RimP is a bacterial ribosome maturation factor, and the target here was the Erysipelothrix protein, or possibly one domain of it. The binding site comprised an exposed strand, a neighbouring helix and the loops around them.

Target sequence: MEKYLEKIKPTAEALGLDIIDAELISNELLELSIARKDFKPVDLEICAKAGEAFGEALDYEIGLDVGSAGAERVILEEDYDNVVDQYVLIKFKNPIQGADYVEGTVISVDENEVVVSYRQKTALKKIAIERLNIKMLRLAVKV

Starting 65-residue minibinder: SNYYDDVYVRIRLTFEGAYSDAELEAGEERSVRIYNKRRVAKGLPALPVRARYRRDGDRVTIEIQ

Computed backbone of the complex, before any changes:
Amino acid sequence: MEKYLEKIKPTAEALGLDIIDAELISNELLELSIARKDFKPVDLEICAKAGEAFGEALDYEIGLDVGSAGAERVILEEDYDNVVDQYVLIKFKNPIQGADYVEGTVISVDENEVVVSYRQKTALKKIAIERLNIKMLRLAVKV
Amino acid sequence: SNYYDDVYVRIRLTFEGAYSDAELEAGEERSVRIYNKRRVAKGLPALPVRARYRRDGDRVTIEIQ
């Protein structure tokens, strides 16, 4: 696994991509989940470019399954700092003001909490969610 | 290993967006070109393979058949 990741990481960087997840299946297929660093969707063009470029970087040694990690992918706690300014949905372990979740823009992240700005009718509001109370944080598509 | 399904040349792509059938058919043709480019790079002849797209909501998969 790591030998393949070392070979493709420079190519992913050159394409403005992050490798979100990688799995080696039966030593025959490298399954890759990718995301754009600018958080735009992974479209046909960039996906095909990645597939071609990763194949070349690996000297076609292994089969490739290159796919979008998703516009609504789950963000792990170690990556919460990376989603400042991004539109997200956060589910709570314990309700806050009677709500089980919030959907909005991440304003700040520190060692203890995530602050989200959200719209309630015409008002723009903020809510602080303790990291320990976060059940799940995922990217969301703003409508 | 299966000569036709040699892992060196296999590729599958999954991406997001709203596409017409014509755009996806162009993507299939591109996938065949990428597949055969990989075969030629490994010293193998090009093959008359096909790719097929499949829609699943706003996600699309293109895979060599």

In the starting model, the binder's first strand paired with the target strand from Leu64 to Ser68, while its second helix lay against target residues including Glu45, Glu52 and Tyr60. All structures and binding effects reported here were computed, not measured. Each round swapped binder residues in the best design so far and compared the variant with that design.

## Round 1: G27L

The predicted interaction between the target and the G27L variant suffered. Gly27, in the binder's second helix, had only grazed target Leu44. Leucine rested against it, but the same helix lost contacts with target Ala48, Glu52 and Tyr60, suggesting that the added bulk disturbed its seating.

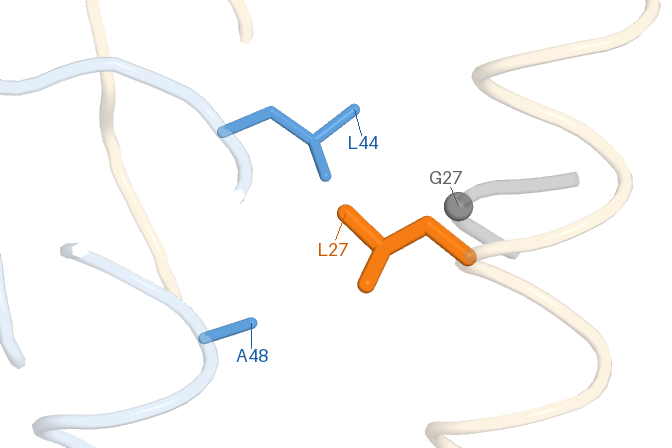
G27L near target Leu44 and Ala48, with the old side chain gray, the new one orange and target residues blue. Each close-up shows one of several predicted models, with close polar atoms joined by dashes; a bond that most other predictions lack is treated as absent in the text.

## Round 2: F15Y

According to the structural model, F15Y greatly decreased binding. Phe15, on the binder's first strand, had nestled against target Asp43, Leu44 and Cys47. With tyrosine, no reliable complex was predicted, perhaps because this niche could not accommodate the extra hydroxyl.

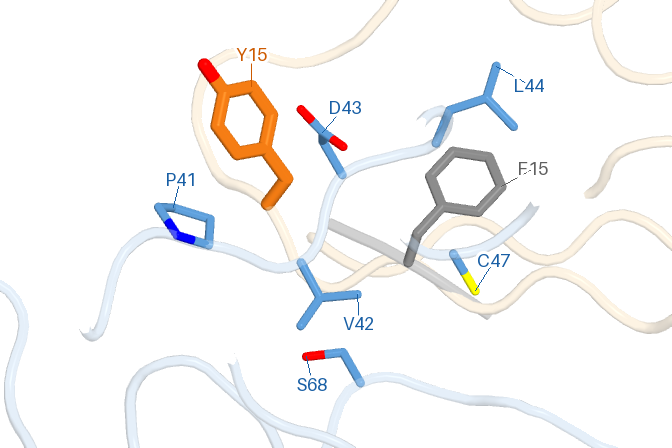
F15Y overlaid on the earlier pose, near target Asp43, Leu44 and Cys47.

## Round 3: F15I+Y19W

Predicted affinity after F15I+Y19W was sharply reduced, and the binder's placement became uncertain. Isoleucine replaced the flat Phe15 ring with a shorter, branched group. Tryptophan replaced loop residue Tyr19, which had touched target Leu44 and hydrogen-bonded to its backbone. Either change could have been responsible.

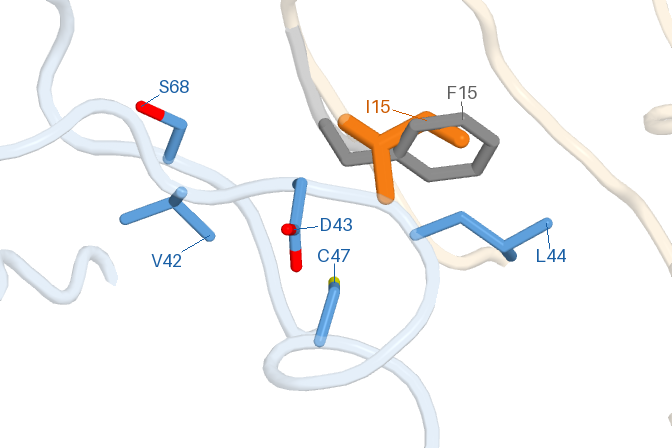
F15I overlaid on the earlier pose, near target Asp43, Leu44 and Cys47.

## Round 4: E16R

When E16R was introduced, modelled binding was severely weakened. Glu16, on the binder's first strand, had paired backbones with target Val42, hydrogen-bonded to Ser68 and the Ala71 backbone, and touched Gly70. Arginine only brushed target Val42, Ala71 and Val141, and binder Arg59 lost its bond to Ser68. The site seemed to suit a carboxylate that accepts hydrogen bonds better than a long, positive donor.

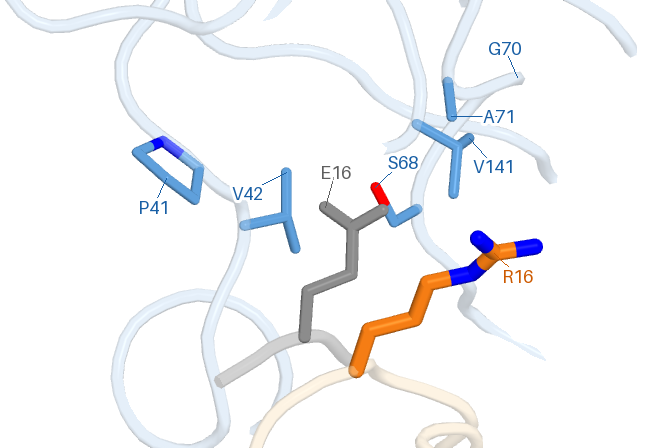
E16R near target Val42, Ser68, Gly70 and Ala71.

## Round 5: R12Y

R12Y likely made binding much worse. Binder Arg12 had paired backbones with target Leu64 and Val66 and formed a salt bridge with Asp65. The tyrosine variant yielded no dependable pose. Tyrosine could in principle keep the backbone bonds, so the missing charge was a plausible cause.

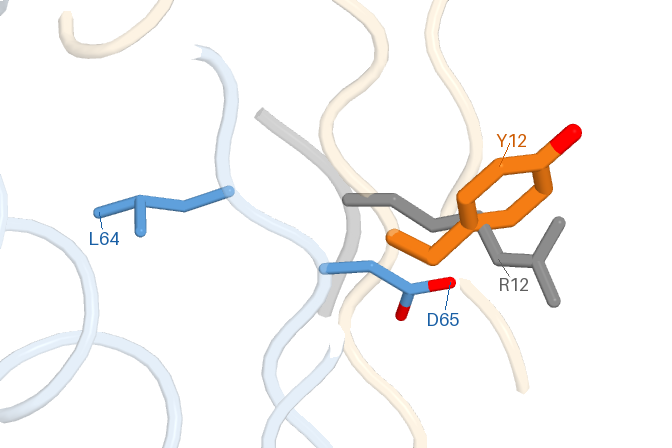
R12Y beside target Leu64 and Asp65.

## Round 6: R30F

R30F appeared to impair binding in the model. Phenylalanine, in the binder's second helix, retained the arginine's contact with target Ala48 but gave up its salt bridge with Glu45. A new contact between binder Arg10 and target Leu29 apparently did not compensate.

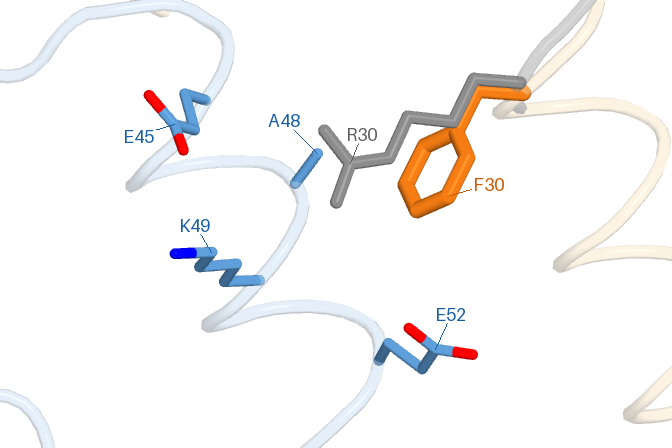
R30F near target Glu45, Ala48, Lys49 and Glu52.

## Round 7: V9I+T14S

The predicted interaction benefited from V9I+T14S, which became the best design so far. Binder position 9, in the first helix, made no lasting target contact before or after. Ser14 kept the threonine's backbone bonds to target Val66 and Ser68, and binder Tyr8 gained one to Gly63. The strand pairing may have settled more favorably, but neither swap was tested alone.

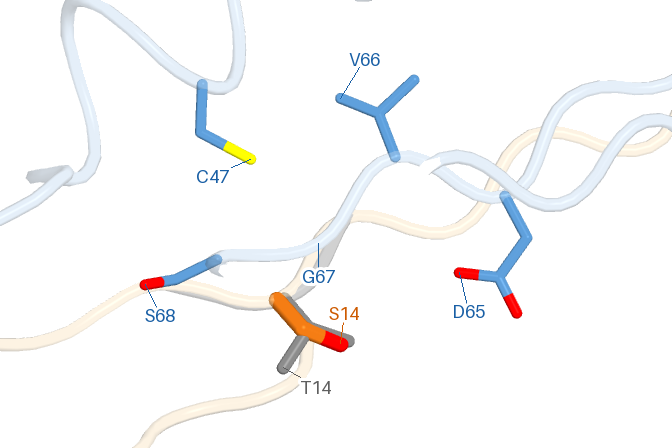
T14S beside target Val66, Gly67 and Ser68.

## Round 8: E16S+R59L

According to the model, E16S+R59L decreased binding substantially. Ser16 kept none of the glutamate's contacts, and Leu59, on the binder's third strand, lacked the arginine's hydrogen bond to the target Ser68 backbone. The binder shifted, with its Tyr8 now pairing with target Leu64 instead of Gly63. Removing both polar anchors probably let it slip.

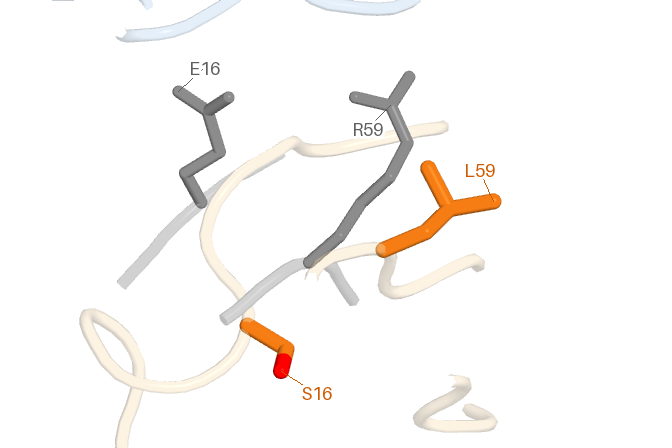
E16S+R59L, with the previous binder laid onto the new pose and no target residues drawn.

## Round 9: D58L+R59H

Computed affinity fell steeply after D58L+R59H. Binder loop position 58 stayed clear of the target, and the shorter His59 no longer reached the target Ser68 backbone. Binder Arg38 gained a bond to target Gly51, but backbone bonds to Gly63 and Leu64 and the salt bridge with Asp65 disappeared. The two swaps' effects could not be separated.

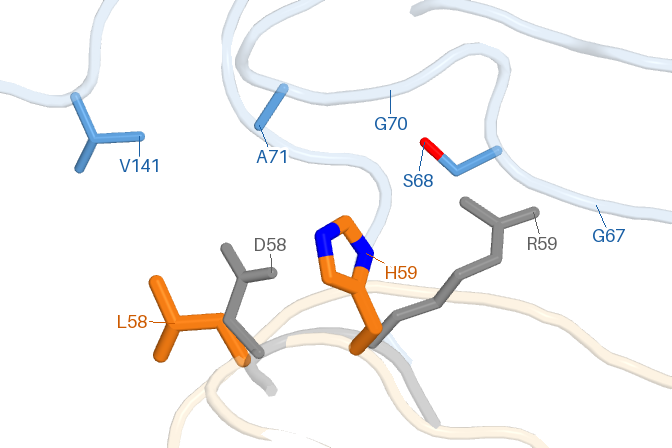
D58L+R59H near target Gly67, Ser68 and Gly70.

## Round 10: A41F

Introducing A41F weakened predicted binding drastically. Ala41, in the binder's second helix, had sat against target Tyr60. With phenylalanine the model could not place the binder convincingly, suggesting too little room for a ring.

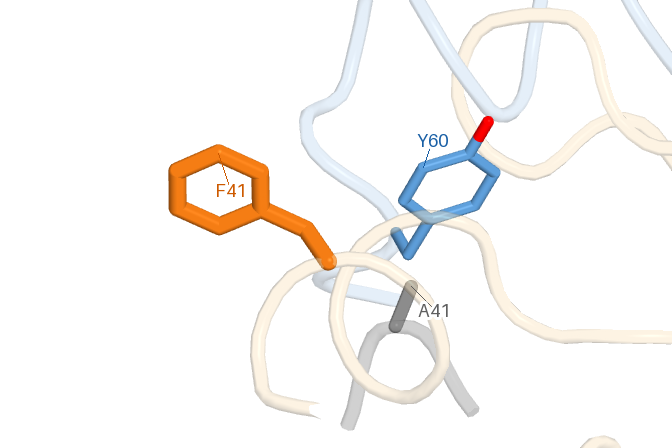
A41F overlaid on the earlier pose, beside target Tyr60.

## Round 11: I11T

The prediction for I11T was worse binding. Ile11, on the binder's first strand, had leaned on target Gly51 and Leu64. The smaller, polar threonine merely skimmed Leu64 and Asp65, and binder Tyr8 lost its bond to Gly63. Nonpolar bulk here probably steadied the strand pairing.

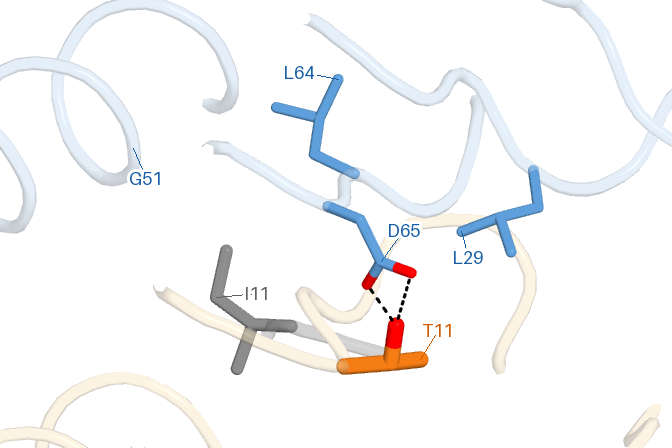
I11T near target Gly51, Leu64 and Asp65.

## Round 12: E16Y

E16Y appeared to impair modelled binding severely, leaving no credible pose. As with arginine, a larger side chain lacking the carboxylate seemed unable to reproduce the hydrogen bonds of binder Glu16 to target Ser68 and Ala71.

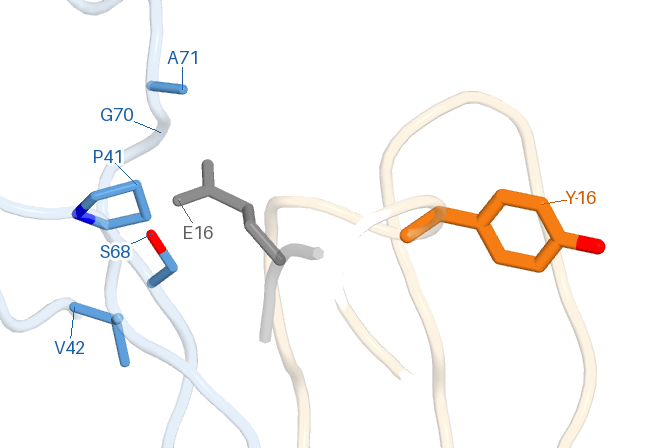
E16Y overlaid on the earlier pose, near target Ser68, Gly70 and Ala71.

## Round 13: K42R

The computed interaction benefited from K42R, and the swap was carried forward. Lys42, in the binder's second helix, had lain against target Tyr60. Arginine preserved that contact and the positive charge while adding a hydrogen bond to the Tyr60 backbone. Its guanidinium group, with greater reach and more donors, plausibly explained the gain.

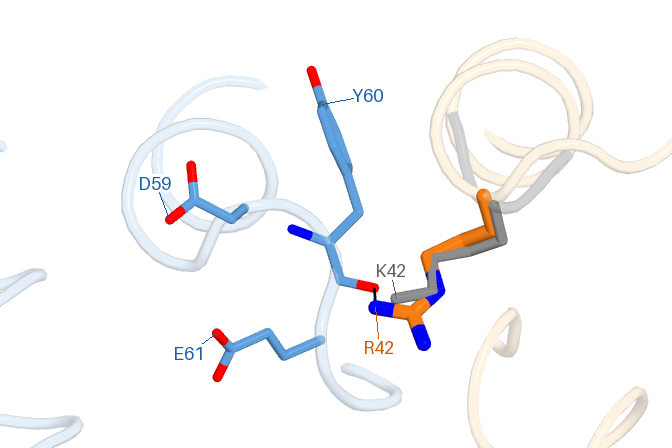
K42R near target Asp59, Tyr60 and Glu61.

## Round 14: R59F

In the structural model, R59F decreased binding considerably. Phenylalanine touched target Ser68 and Gly70 but could not donate the arginine's hydrogen bond to the Ser68 backbone. Binder Lys37 gained a salt bridge with target Glu56, while binder Val7 left target Glu28. All three replacements of Arg59 had lost the Ser68 bond, and this single swap best supported its importance.

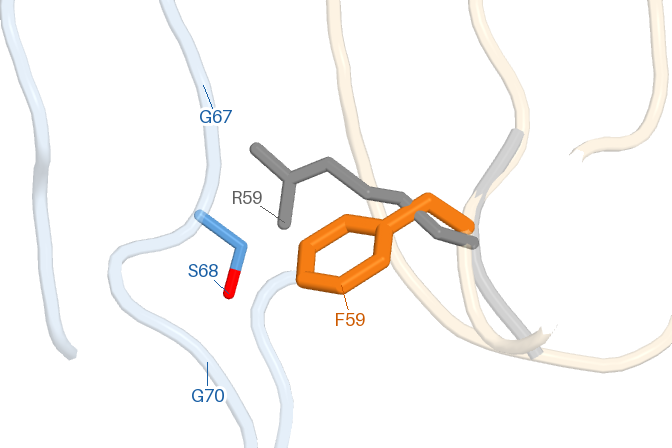
R59F near target Gly67, Ser68 and Gly70.

## Round 15: R10N+E23D

Predicted affinity after R10N+E23D was much lower. Asn10, in a binder loop, kept the backbone bond to target Leu64 but lost the arginine's contact with Leu29. Binder position 23, in the second helix, stayed at the fringe of target Leu44, and binder Lys37 gained a salt bridge with target Glu56. These modest changes did not explain so large a drop.

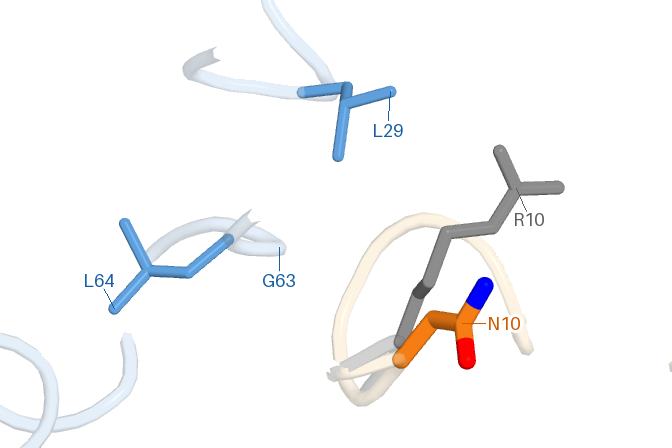
R10N near target Leu29, Gly63 and Leu64.

## Round 16: V7L

When V7L was introduced, predicted binding was essentially unchanged, and the swap was not kept. Leucine, in the binder's first helix, maintained the valine's contact with target Glu28 and also reached Leu29. This edge of the interface seemed to tolerate either aliphatic residue.

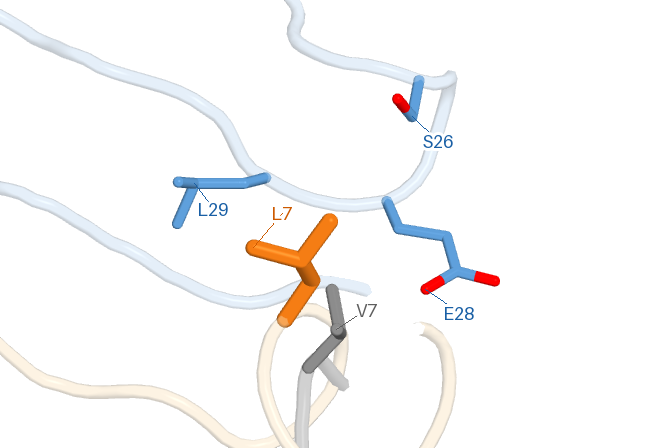
V7L near target Ser26, Glu28 and Leu29.

## Round 17: Y8H+E16M

Y8H+E16M likely made binding far worse, and no trustworthy complex emerged. Binder Tyr8 had touched target Ile62 and paired backbones with Gly63. Histidine offered a smaller, more polar ring, while methionine removed the Glu16 carboxylate. The result matched the other Glu16 swaps, although Y8H may have contributed.

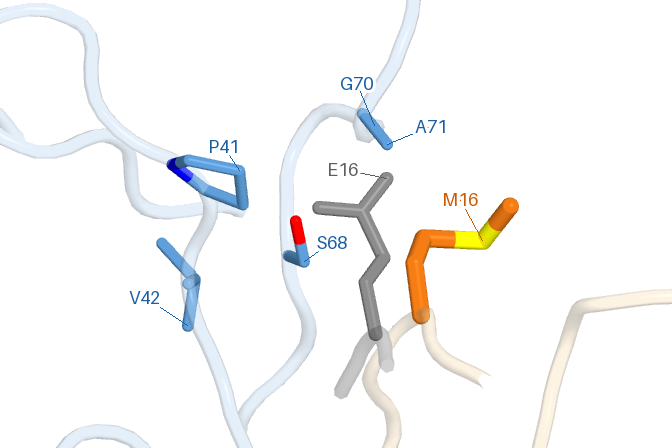
E16M near target Val42, Ser68, Gly70 and Ala71.

## Round 18: G27V

G27V appeared to impair binding greatly in the model. Like leucine, valine reached target Leu44 at a cost elsewhere: binder Arg30 lost target Glu45 and Ala48, and binder Ile11 lost target Gly51. Crowding again seemed likely, perhaps compounded by valine's poor fit in helices.

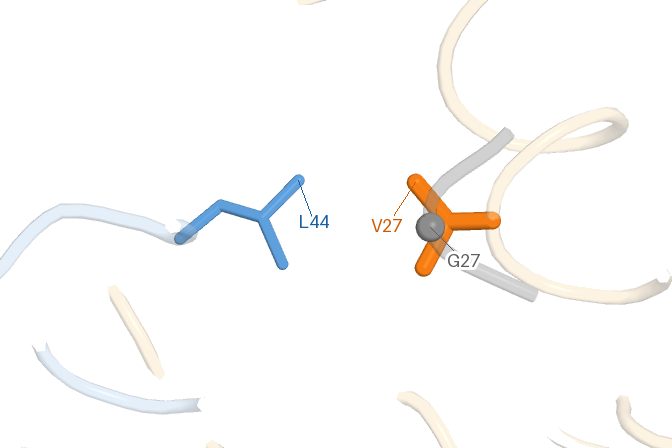
G27V beside target Leu44.

## What the target wants from a binder

The best design overall carried V9I+T14S+K42R. It had a confidently modelled interface and was predicted to bind far better than the starting design.

Final sequence: SNYYDDVYIRIRLSFEGAYSDAELEAGEERSVRIYNKRRVARGLPALPVRARYRRDGDRVTIEIQ

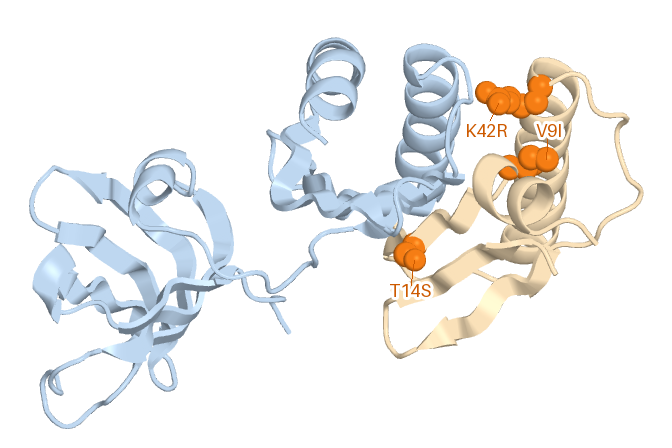
The final complex, with the target pale blue, the binder pale orange and side chains that differ from the start as orange spheres.

The predictions favored a binder that paired backbones with the target from Gly63 to Ser68 and supported that pairing with specific side chains. Nonpolar binder residues Ile11, Leu13 and Phe15 covered the target helix around Leu44, Cys47, Ala48 and Gly51. Glu16 and Arg59 supplied hydrogen bonds around target Ser68 and Ala71, while Arg12 and Arg30 matched the acidic target residues Asp65 and Glu45. Beside target Tyr60, the models preferred a small residue at binder position 41 and a hydrogen-bonding arginine at 42.

The predictions disfavored replacing the charged anchors, adding polarity at binder positions 11 or 15, and adding bulk at 27 or 41. Extra nonpolar contact alone brought no predicted gain, and the swaps that were kept were conservative ones that preserved the existing hydrogen bonds and salt bridges at the core of the site.